Q: What surface of the target does the binder cover?

A: The target is a phage gp6-like head-tail connector protein from Corynebacterium. The binder, an 84-residue helical minibinder, lies across several of its helices and nearby loops, covering a mix of hydrophobic, polar and charged side chains. All structures and changes in binding described here are predictions, not measurements.

Q: The target sequence is: MKIILADLESWLDIRLTGNERDVAESIIEAVNVTVTKWHGDPDTWEKRFHTGAVMLAAHLWHRRGTPGGVTAFGDEGRLYVQKHDPQAAMLLGLGGWTIPRVG

The starting binder is: SMKEVAREIVKKLKEFLEKGSYTKEGAKEVADKAADVVFAAKGKNKKKLAQSVINLYVLADNPEDPNKEILKEAIKDFEEYLKQ

Predicted starting complex, target first:
Amino acid sequence: MKIILADLESWLDIRLTGNERDVAESIIEAVNVTVTKWHGDPDTWEKRFHTGAVMLAAHLWHRRGTPGGVTAFGDEGRLYVQKHDPQAAMLLGLGGWTIPRVG
Amino acid sequence: SMKEVAREIVKKLKEFLEKGSYTKEGAKEVADKAADVVFAAKGKNKKKLAQSVINLYVLADNPEDPNKEILKEAIKDFEEYLKQ
């Protein structure tokens, strides 16, 4: 299932209005397009991919005003997420990061 | 309610810990439900629960190598959620 504004608002625990809402909707669209390229039809996504997509959108939201945020994601895709958002990368099945074994 | 979901998660994780084993499908089902709880959680509790969800998906991907410490930490985090 595609992520929607309500998913991002719930994750961030805020309400987005005005210009911030418009920026968030643009980020959400970019994330949905990209995750669709990686995993196919959103109606078939595993739940972990949806959760990972929301986490990625939140990460991009926090970096929305910097050149190294939303623009770098658009240019580098999978590599950006592996480097800068390893938790989202893990959920999205991108690899490049593993949780150290404990014990 | 999310509290009832969290109670079921704790019950299942304790069962996995006691048996010392779990199936990929069983662990994934618990992780999927745990993800729903994270959306309801707030503040630093949300951050801890999110890490536990990620760890539970790692356990589900590796059913041949159970990790009791990850199970114990997840139980602790969801029990803390239940106290709120």

How do they meet?

A: The binder's second helix reaches the target's Ser10, Trp11, Lys47 and Val54. Its third helix meets Trp11, Arg48, Gln87, Met90, Leu91 and Ile99. Each mutant is compared with the reference, the best design so far, which is initially this one.

Q: What does alanine 50 to phenylalanine do, in the binder's third helix?

A: The modelled interaction gets stronger, and this mutant becomes the reference. Alanine touched the target's Trp11, and the larger ring reaches Ser10 too. The binder also shifts: its Phe39 gains the target's Asp7 and Thr51, while its Val38 leaves Trp11 and its Lys42 loses a salt bridge to Asp13. The benefit may come from the ring or the repositioning.

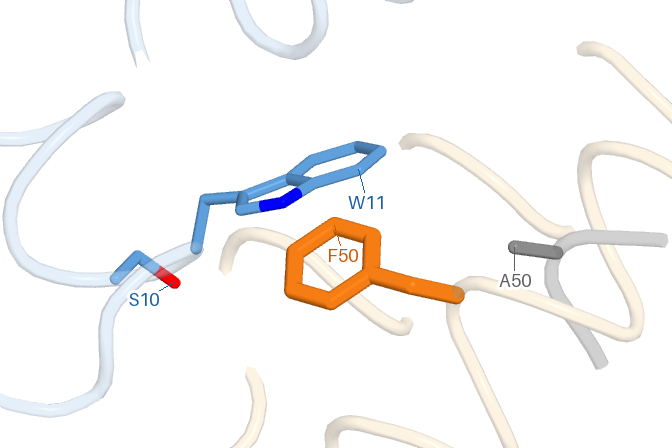
Alanine 50 to phenylalanine beside the target's Ser10 and Trp11, with the old side chain gray, the new one orange and target residues blue. Here and below, any dashes link polar atoms that lie close in one sampled model; the description keeps to bonds found in a majority of the models.

Q: And valine 58 to alanine, further along that helix?

A: Predicted affinity increases, so the mutation is kept. Valine rested against the target's Met90, whereas alanine lies against Ile99. A smaller side chain may let the helix settle more comfortably there.

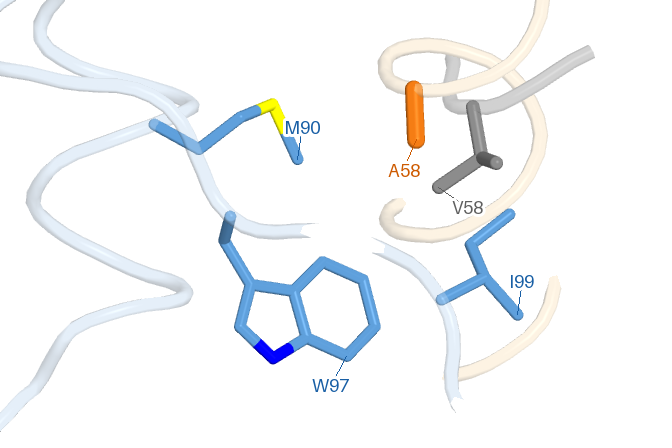
Valine 58 to alanine, with the target's Met90, Trp97 and Ile99.

Q: What about lysine 46 to leucine with phenylalanine 50 to lysine, both in the third helix?

A: The pair outperforms the reference in silico, and both carry forward. Position 46 trades hydrogen bonds to the target's Ser10 for packing against Asp13. Lys50 still lies on the target's Trp11 and adds a hydrogen bond to its backbone, which suits a long carbon chain with a polar tip. The binder's Val38 regains Trp11, and its Ile54 moves from Trp11 to Trp97. Neither mutation can take the credit alone.

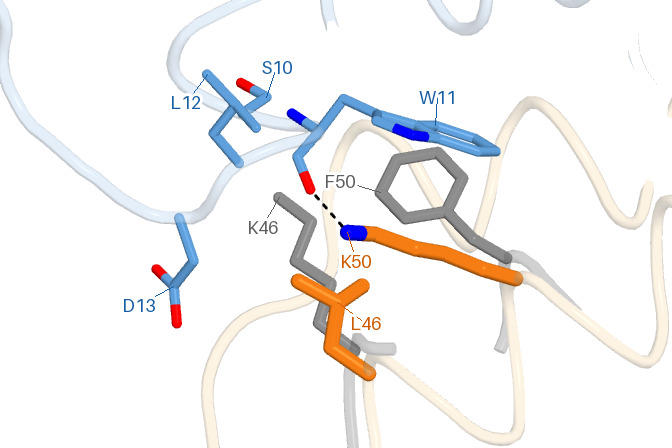
Lysine 46 to leucine and phenylalanine 50 to lysine, with the target's Ser10, Trp11, Leu12 and Asp13.

Q: How does lysine 50 to alanine fare, together with aspartate 61 to glutamate in the same helix?

A: This mutant is predicted to bind far worse, so the reference stays. Ala50 touches the target's Trp11 but cannot make the hydrogen bond. Glu61 keeps its charge, yet gives up the salt bridge to the target's Arg48 and lies against Trp97. Either loss could be responsible.

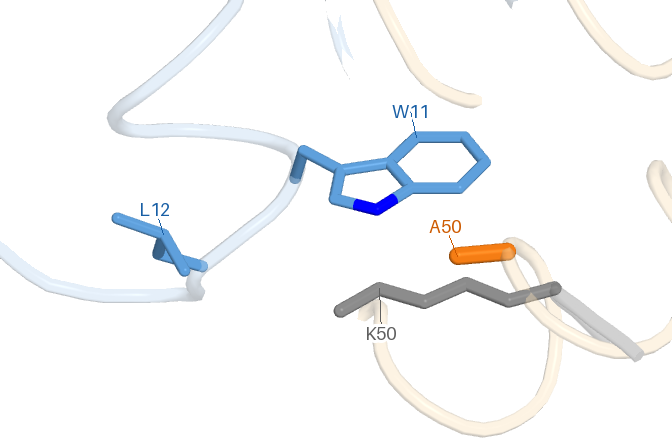
Lysine 50 to alanine, near the target's Trp11 and Leu12.

Q: What happens with lysine 28 to asparagine, in the second helix?

A: Predicted affinity is about the same, and the mutation is not kept. Lysine only grazed the target's Glu46, and asparagine only grazes Arg48, suggesting a peripheral position. The binder's Phe39 gains a backbone hydrogen bond to the target's Ser10, without evident benefit.

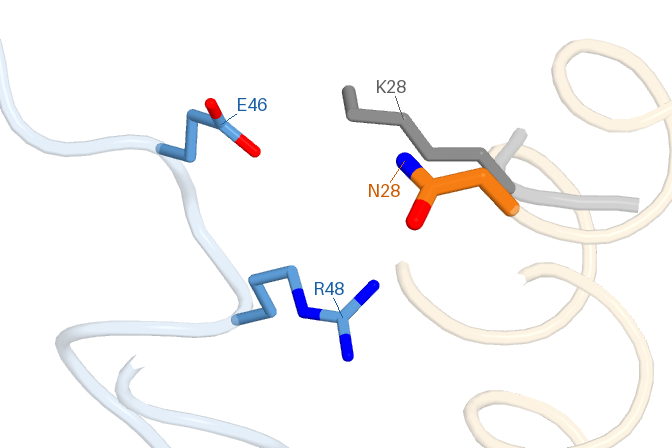
Lysine 28 to asparagine, with the target's Glu46 and Arg48.

Q: And lysine 50 to tyrosine?

A: The modelled interaction gets much weaker. Tyrosine still lies on the target's Trp11, but hydrogen-bonds to Ser10 instead of the Trp11 backbone. The binder's Val38, Leu46 and Ala58 lose their contacts with Trp11, Asp13 and Trp97, respectively. Since phenylalanine improved on alanine earlier, rings are not simply excluded; lysine's reach to the backbone probably suits this reference better.

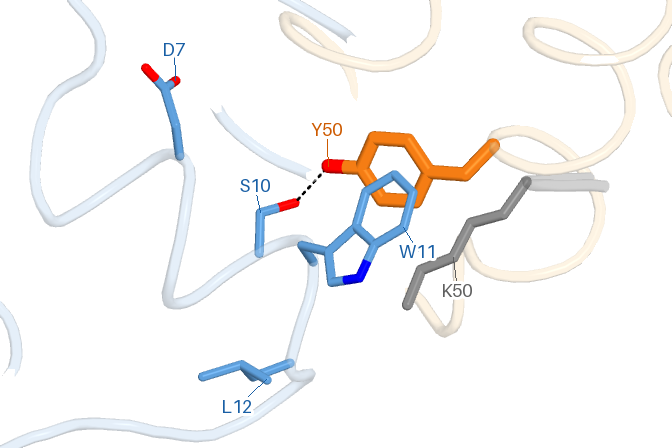
Lysine 50 to tyrosine, with the target's Asp7, Ser10, Trp11 and Leu12.

Q: What comes of aspartate 36 to serine, in the second helix?

A: Predicted binding holds roughly steady, and the reference stands. Aspartate packed against the target's Lys47 and formed a salt bridge with it, while serine hardly reaches it. Phe39 in the binder gains the backbone hydrogen bond to Ser10. That may compensate, or the salt bridge may be worth little, as is common for pairs exposed to water.

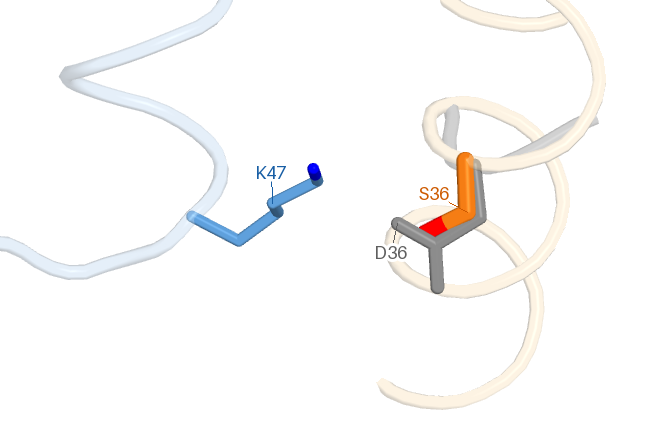
Aspartate 36 to serine, beside the target's Lys47.

Q: How about valine 38 to tryptophan, in the same helix?

A: By the model, this mutant is much less likely to bind. Valine touched the target's Trp11, and tryptophan touches Ser10 as well, but the binder's Ile54 loses Trp97. The bulky ring may disturb how the helices sit, costing more than its added contact brings.

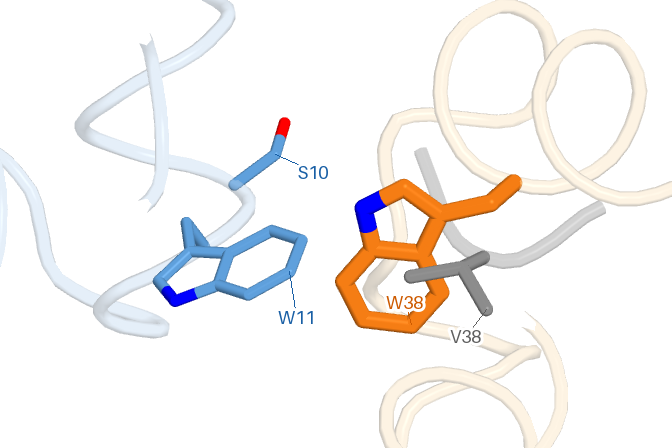
Valine 38 to tryptophan, with the target's Ser10 and Trp11.

Q: And glutamine 51 to arginine, in the third helix?

A: It performs about like the reference in silico and is set aside. Glutamine only brushed the target's Gln87 and Trp97, and arginine finds no lasting partner, so apparently little is at stake.

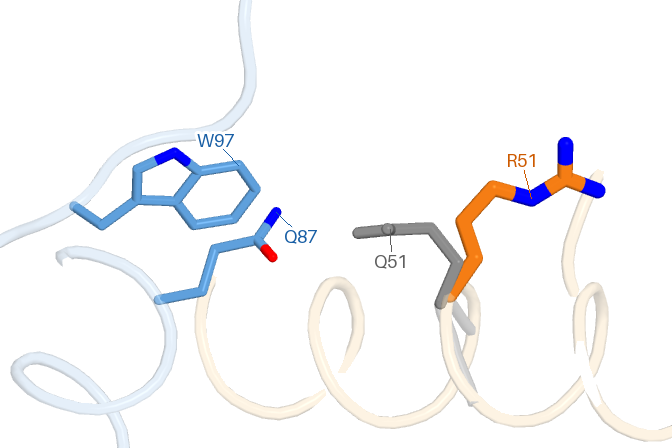
Glutamine 51 to arginine, with the target's Gln87 and Trp97.

Q: What does isoleucine 54 to valine do, one turn further on?

A: The modelled interaction is essentially unchanged, so isoleucine stays. Both side chains nestle against the target's Met55, Gln87 and Trp97. Valine is a carbon smaller but likewise branched and hydrophobic, which seems sufficient.

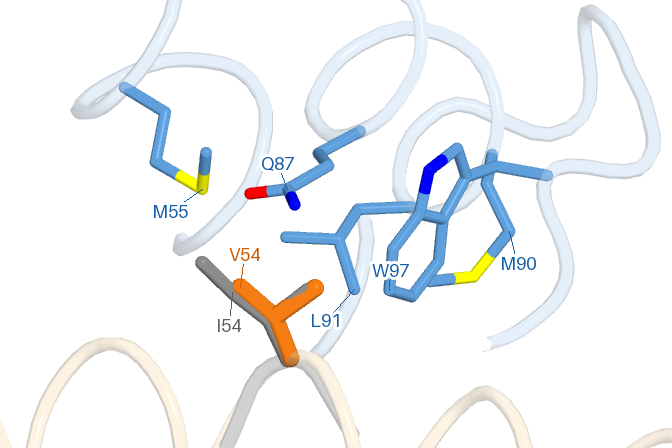
Isoleucine 54 to valine, with the target's Met55, Gln87, Met90, Leu91 and Trp97.

Q: What about aspartate 32 to glutamine, in the second helix?

A: Predicted affinity decreases sharply. Both residues lie against the target's Lys47. Further away, the binder's Asn55 loses Ile99 and its Ala58 gains Met90. These contacts do not explain so large a drop, though removing a negative charge near the target's Lys47 and Arg48 may contribute.

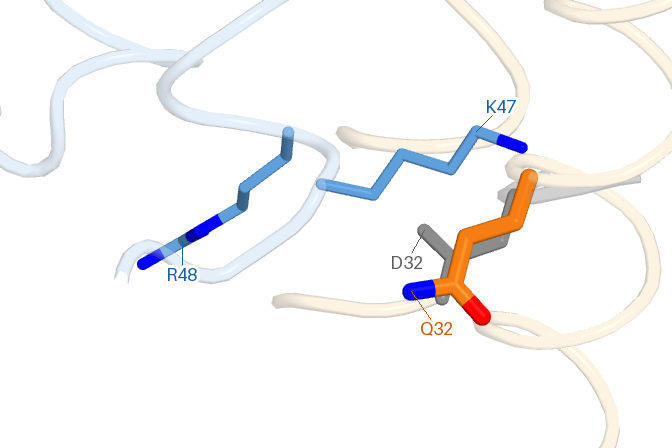
Aspartate 32 to glutamine, with the target's Lys47 and Arg48.

Q: And isoleucine 54 to glutamate?

A: It underperforms by a wide margin in silico. Glutamate keeps the target's Met55 and Gln87 but loses Trp97, and the binder shifts. Its Asn55 leaves Ile99, its Tyr57 leaves Met90, and its Ala58 swaps Trp97 for Met90. Placing a charge in this largely hydrophobic patch is probably costly, because it sheds water without gaining a partner.

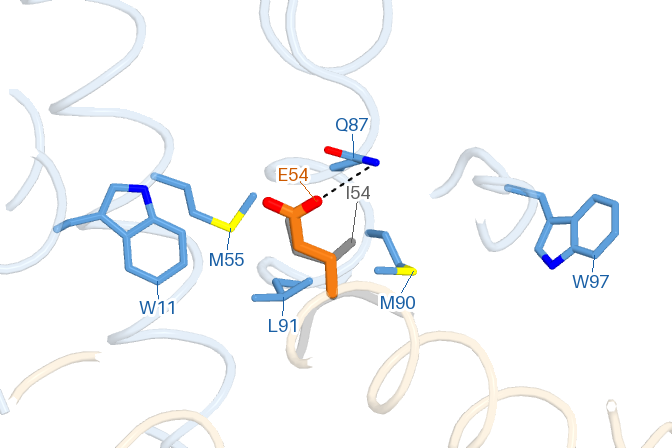
Isoleucine 54 to glutamate, with the target's Trp11, Met55, Gln87, Met90, Leu91 and Trp97.

Q: What follows from lysine 28 to glutamate?

A: The mutant is about as likely to bind, by the model, and is not adopted. Where lysine made only glancing contact, glutamate forms a salt bridge with the target's Arg48. However, it also sits near the target's negative Glu46, and the binder's Lys24 comes close to the positive Arg48. Attraction and repulsion may cancel.

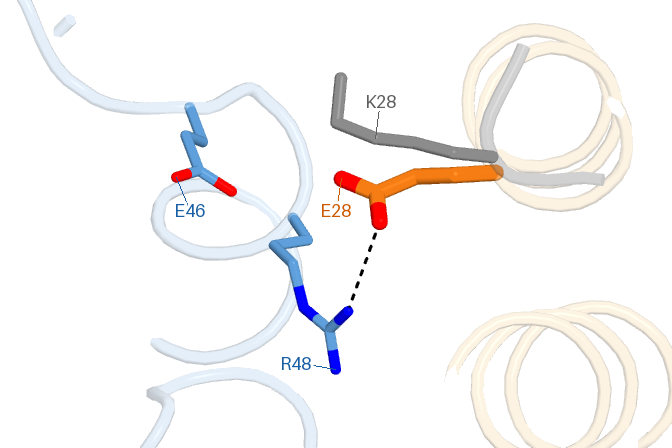
Lysine 28 to glutamate, with the target's Glu46 and Arg48.

Q: And alanine 35 to glycine, in the second helix?

A: Predicted affinity hardly moves, and alanine remains. Its methyl group only skimmed the target's Lys47 and Thr51, and glycine makes no stable contact, so that methyl seems to add little.

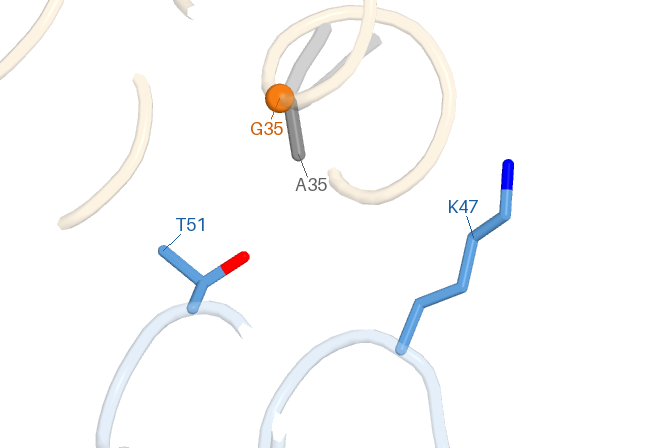
Alanine 35 to glycine, with the target's Lys47 and Thr51.

Q: What about phenylalanine 39 to tyrosine in the second helix, with isoleucine 70 to leucine in the fourth?

A: The pair is predicted to bind worse. Phe39 sat among the target's Asp7, Trp11, Thr51 and Val54, while tyrosine touches only Asp7 and Ser10, perhaps because its hydroxyl fits that site poorly. Leu70 loses isoleucine's contact with the target's Ile99. The binder's Leu59 also leaves Ile99, and its Ala58 leaves Trp97. Both ends of the interface change, so the cause cannot be isolated.

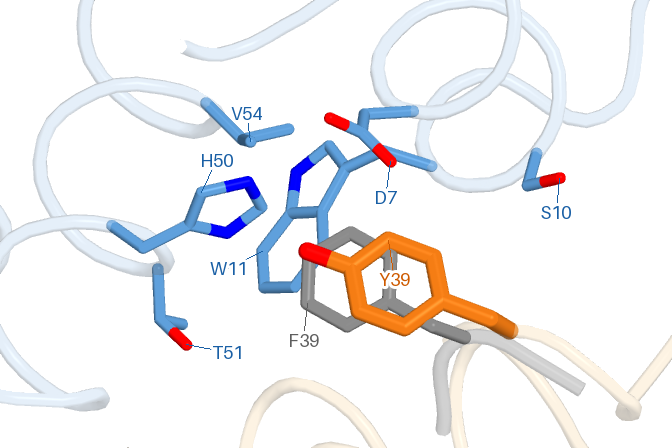
Phenylalanine 39 to tyrosine, with the target's Asp7, Ser10, Trp11, His50, Thr51 and Val54.

Q: How does asparagine 62 to arginine fare, in the loop after the third helix?

A: The modelled interaction is about as strong as before, so the reference holds. Asparagine scarcely met the target's Thr98, whereas arginine lies against Trp97. The binder's Asn55 trades Ile99 for Pro100 and a hydrogen bond to the Arg101 backbone, but its Ile54 loses Trp97. Contacts seem redistributed with no net gain.

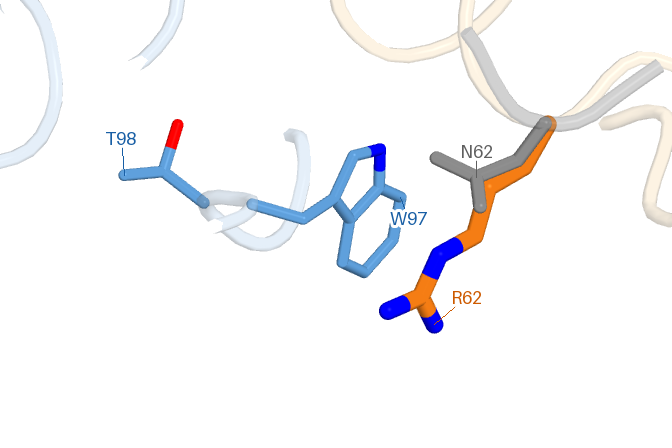
Asparagine 62 to arginine, with the target's Trp97 and Thr98.

Q: And isoleucine 54 to phenylalanine?

A: Predicted affinity decreases. The ring keeps the target's Gln87 and reaches Met90, but gives up Met55 and Trp97. The binder's Phe39 also loses Thr51, and its Asn55 loses Ile99. Given that valine is tolerated and glutamate is not, the site seems to need a compact shape as well as hydrophobicity.

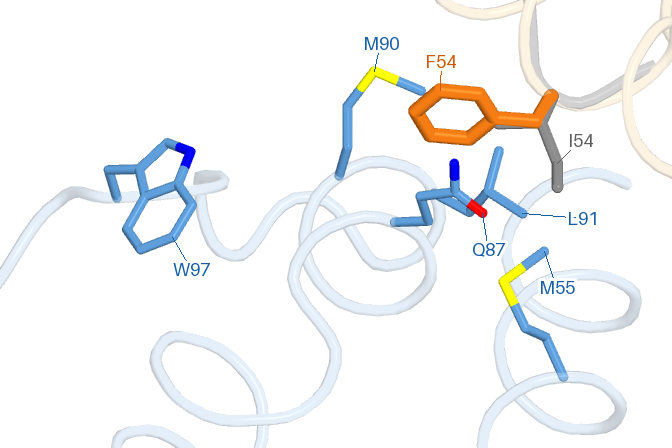
Isoleucine 54 to phenylalanine, with the target's Met55, Gln87, Met90, Leu91 and Trp97.

Q: What about aspartate 32 to proline with lysine 50 to isoleucine?

A: This mutant is far less likely to bind, by the model. No reliable bound arrangement emerges, so its contacts are unknown. Proline tends to disrupt helices and removes the charge beside the target's Lys47, while isoleucine cannot supply lysine's hydrogen bond to the Trp11 backbone. Either or both could matter.

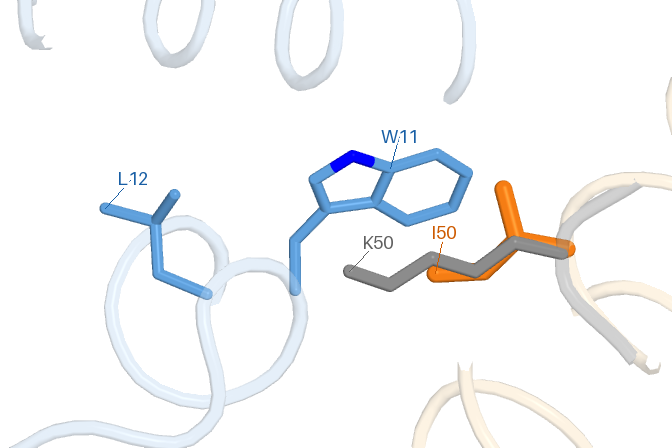
Lysine 50 to isoleucine, with the mutant laid onto the reference's pose near the target's Trp11 and Leu12.

Q: Which design is best overall?

A: The one carrying lysine 46 to leucine, alanine 50 to lysine and valine 58 to alanine. It is predicted to bind far better than the starting binder, with a confidently modelled interface.

Its sequence is: SMKEVAREIVKKLKEFLEKGSYTKEGAKEVADKAADVVFAAKGKNLKKLKQSVINLYALADNPEDPNKEILKEAIKDFEEYLKQ

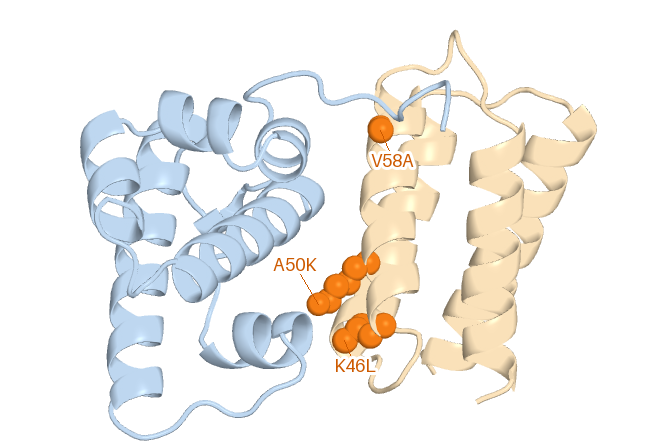
The whole final complex, with the target pale blue, the binder pale orange and side chains that differ from the start as orange spheres.

Q: What does this target want from a binder?

A: Around the target's Trp11, the predictions favor Lys50 in the binder, which both packs and reaches the backbone, supported by a modest Val38. Leu46 and Phe39 belong to this arrangement, though neither is tested alone. Against the target's Met55, Gln87 and Trp97, they favor a compact, branched hydrophobic residue at binder position 54, and beside Ile99 a small alanine at 58. Facing the target's Lys47 and Arg48, they favor keeping the binder's Asp32 and, less certainly, Asp61.

Binder positions 28, 35, 36, 51 and 62 tolerate the changes tried without predicted gain. The predictions argue against tryptophan at 38, tyrosine in place of Lys50, glutamate or phenylalanine at 54, and glutamine at 32.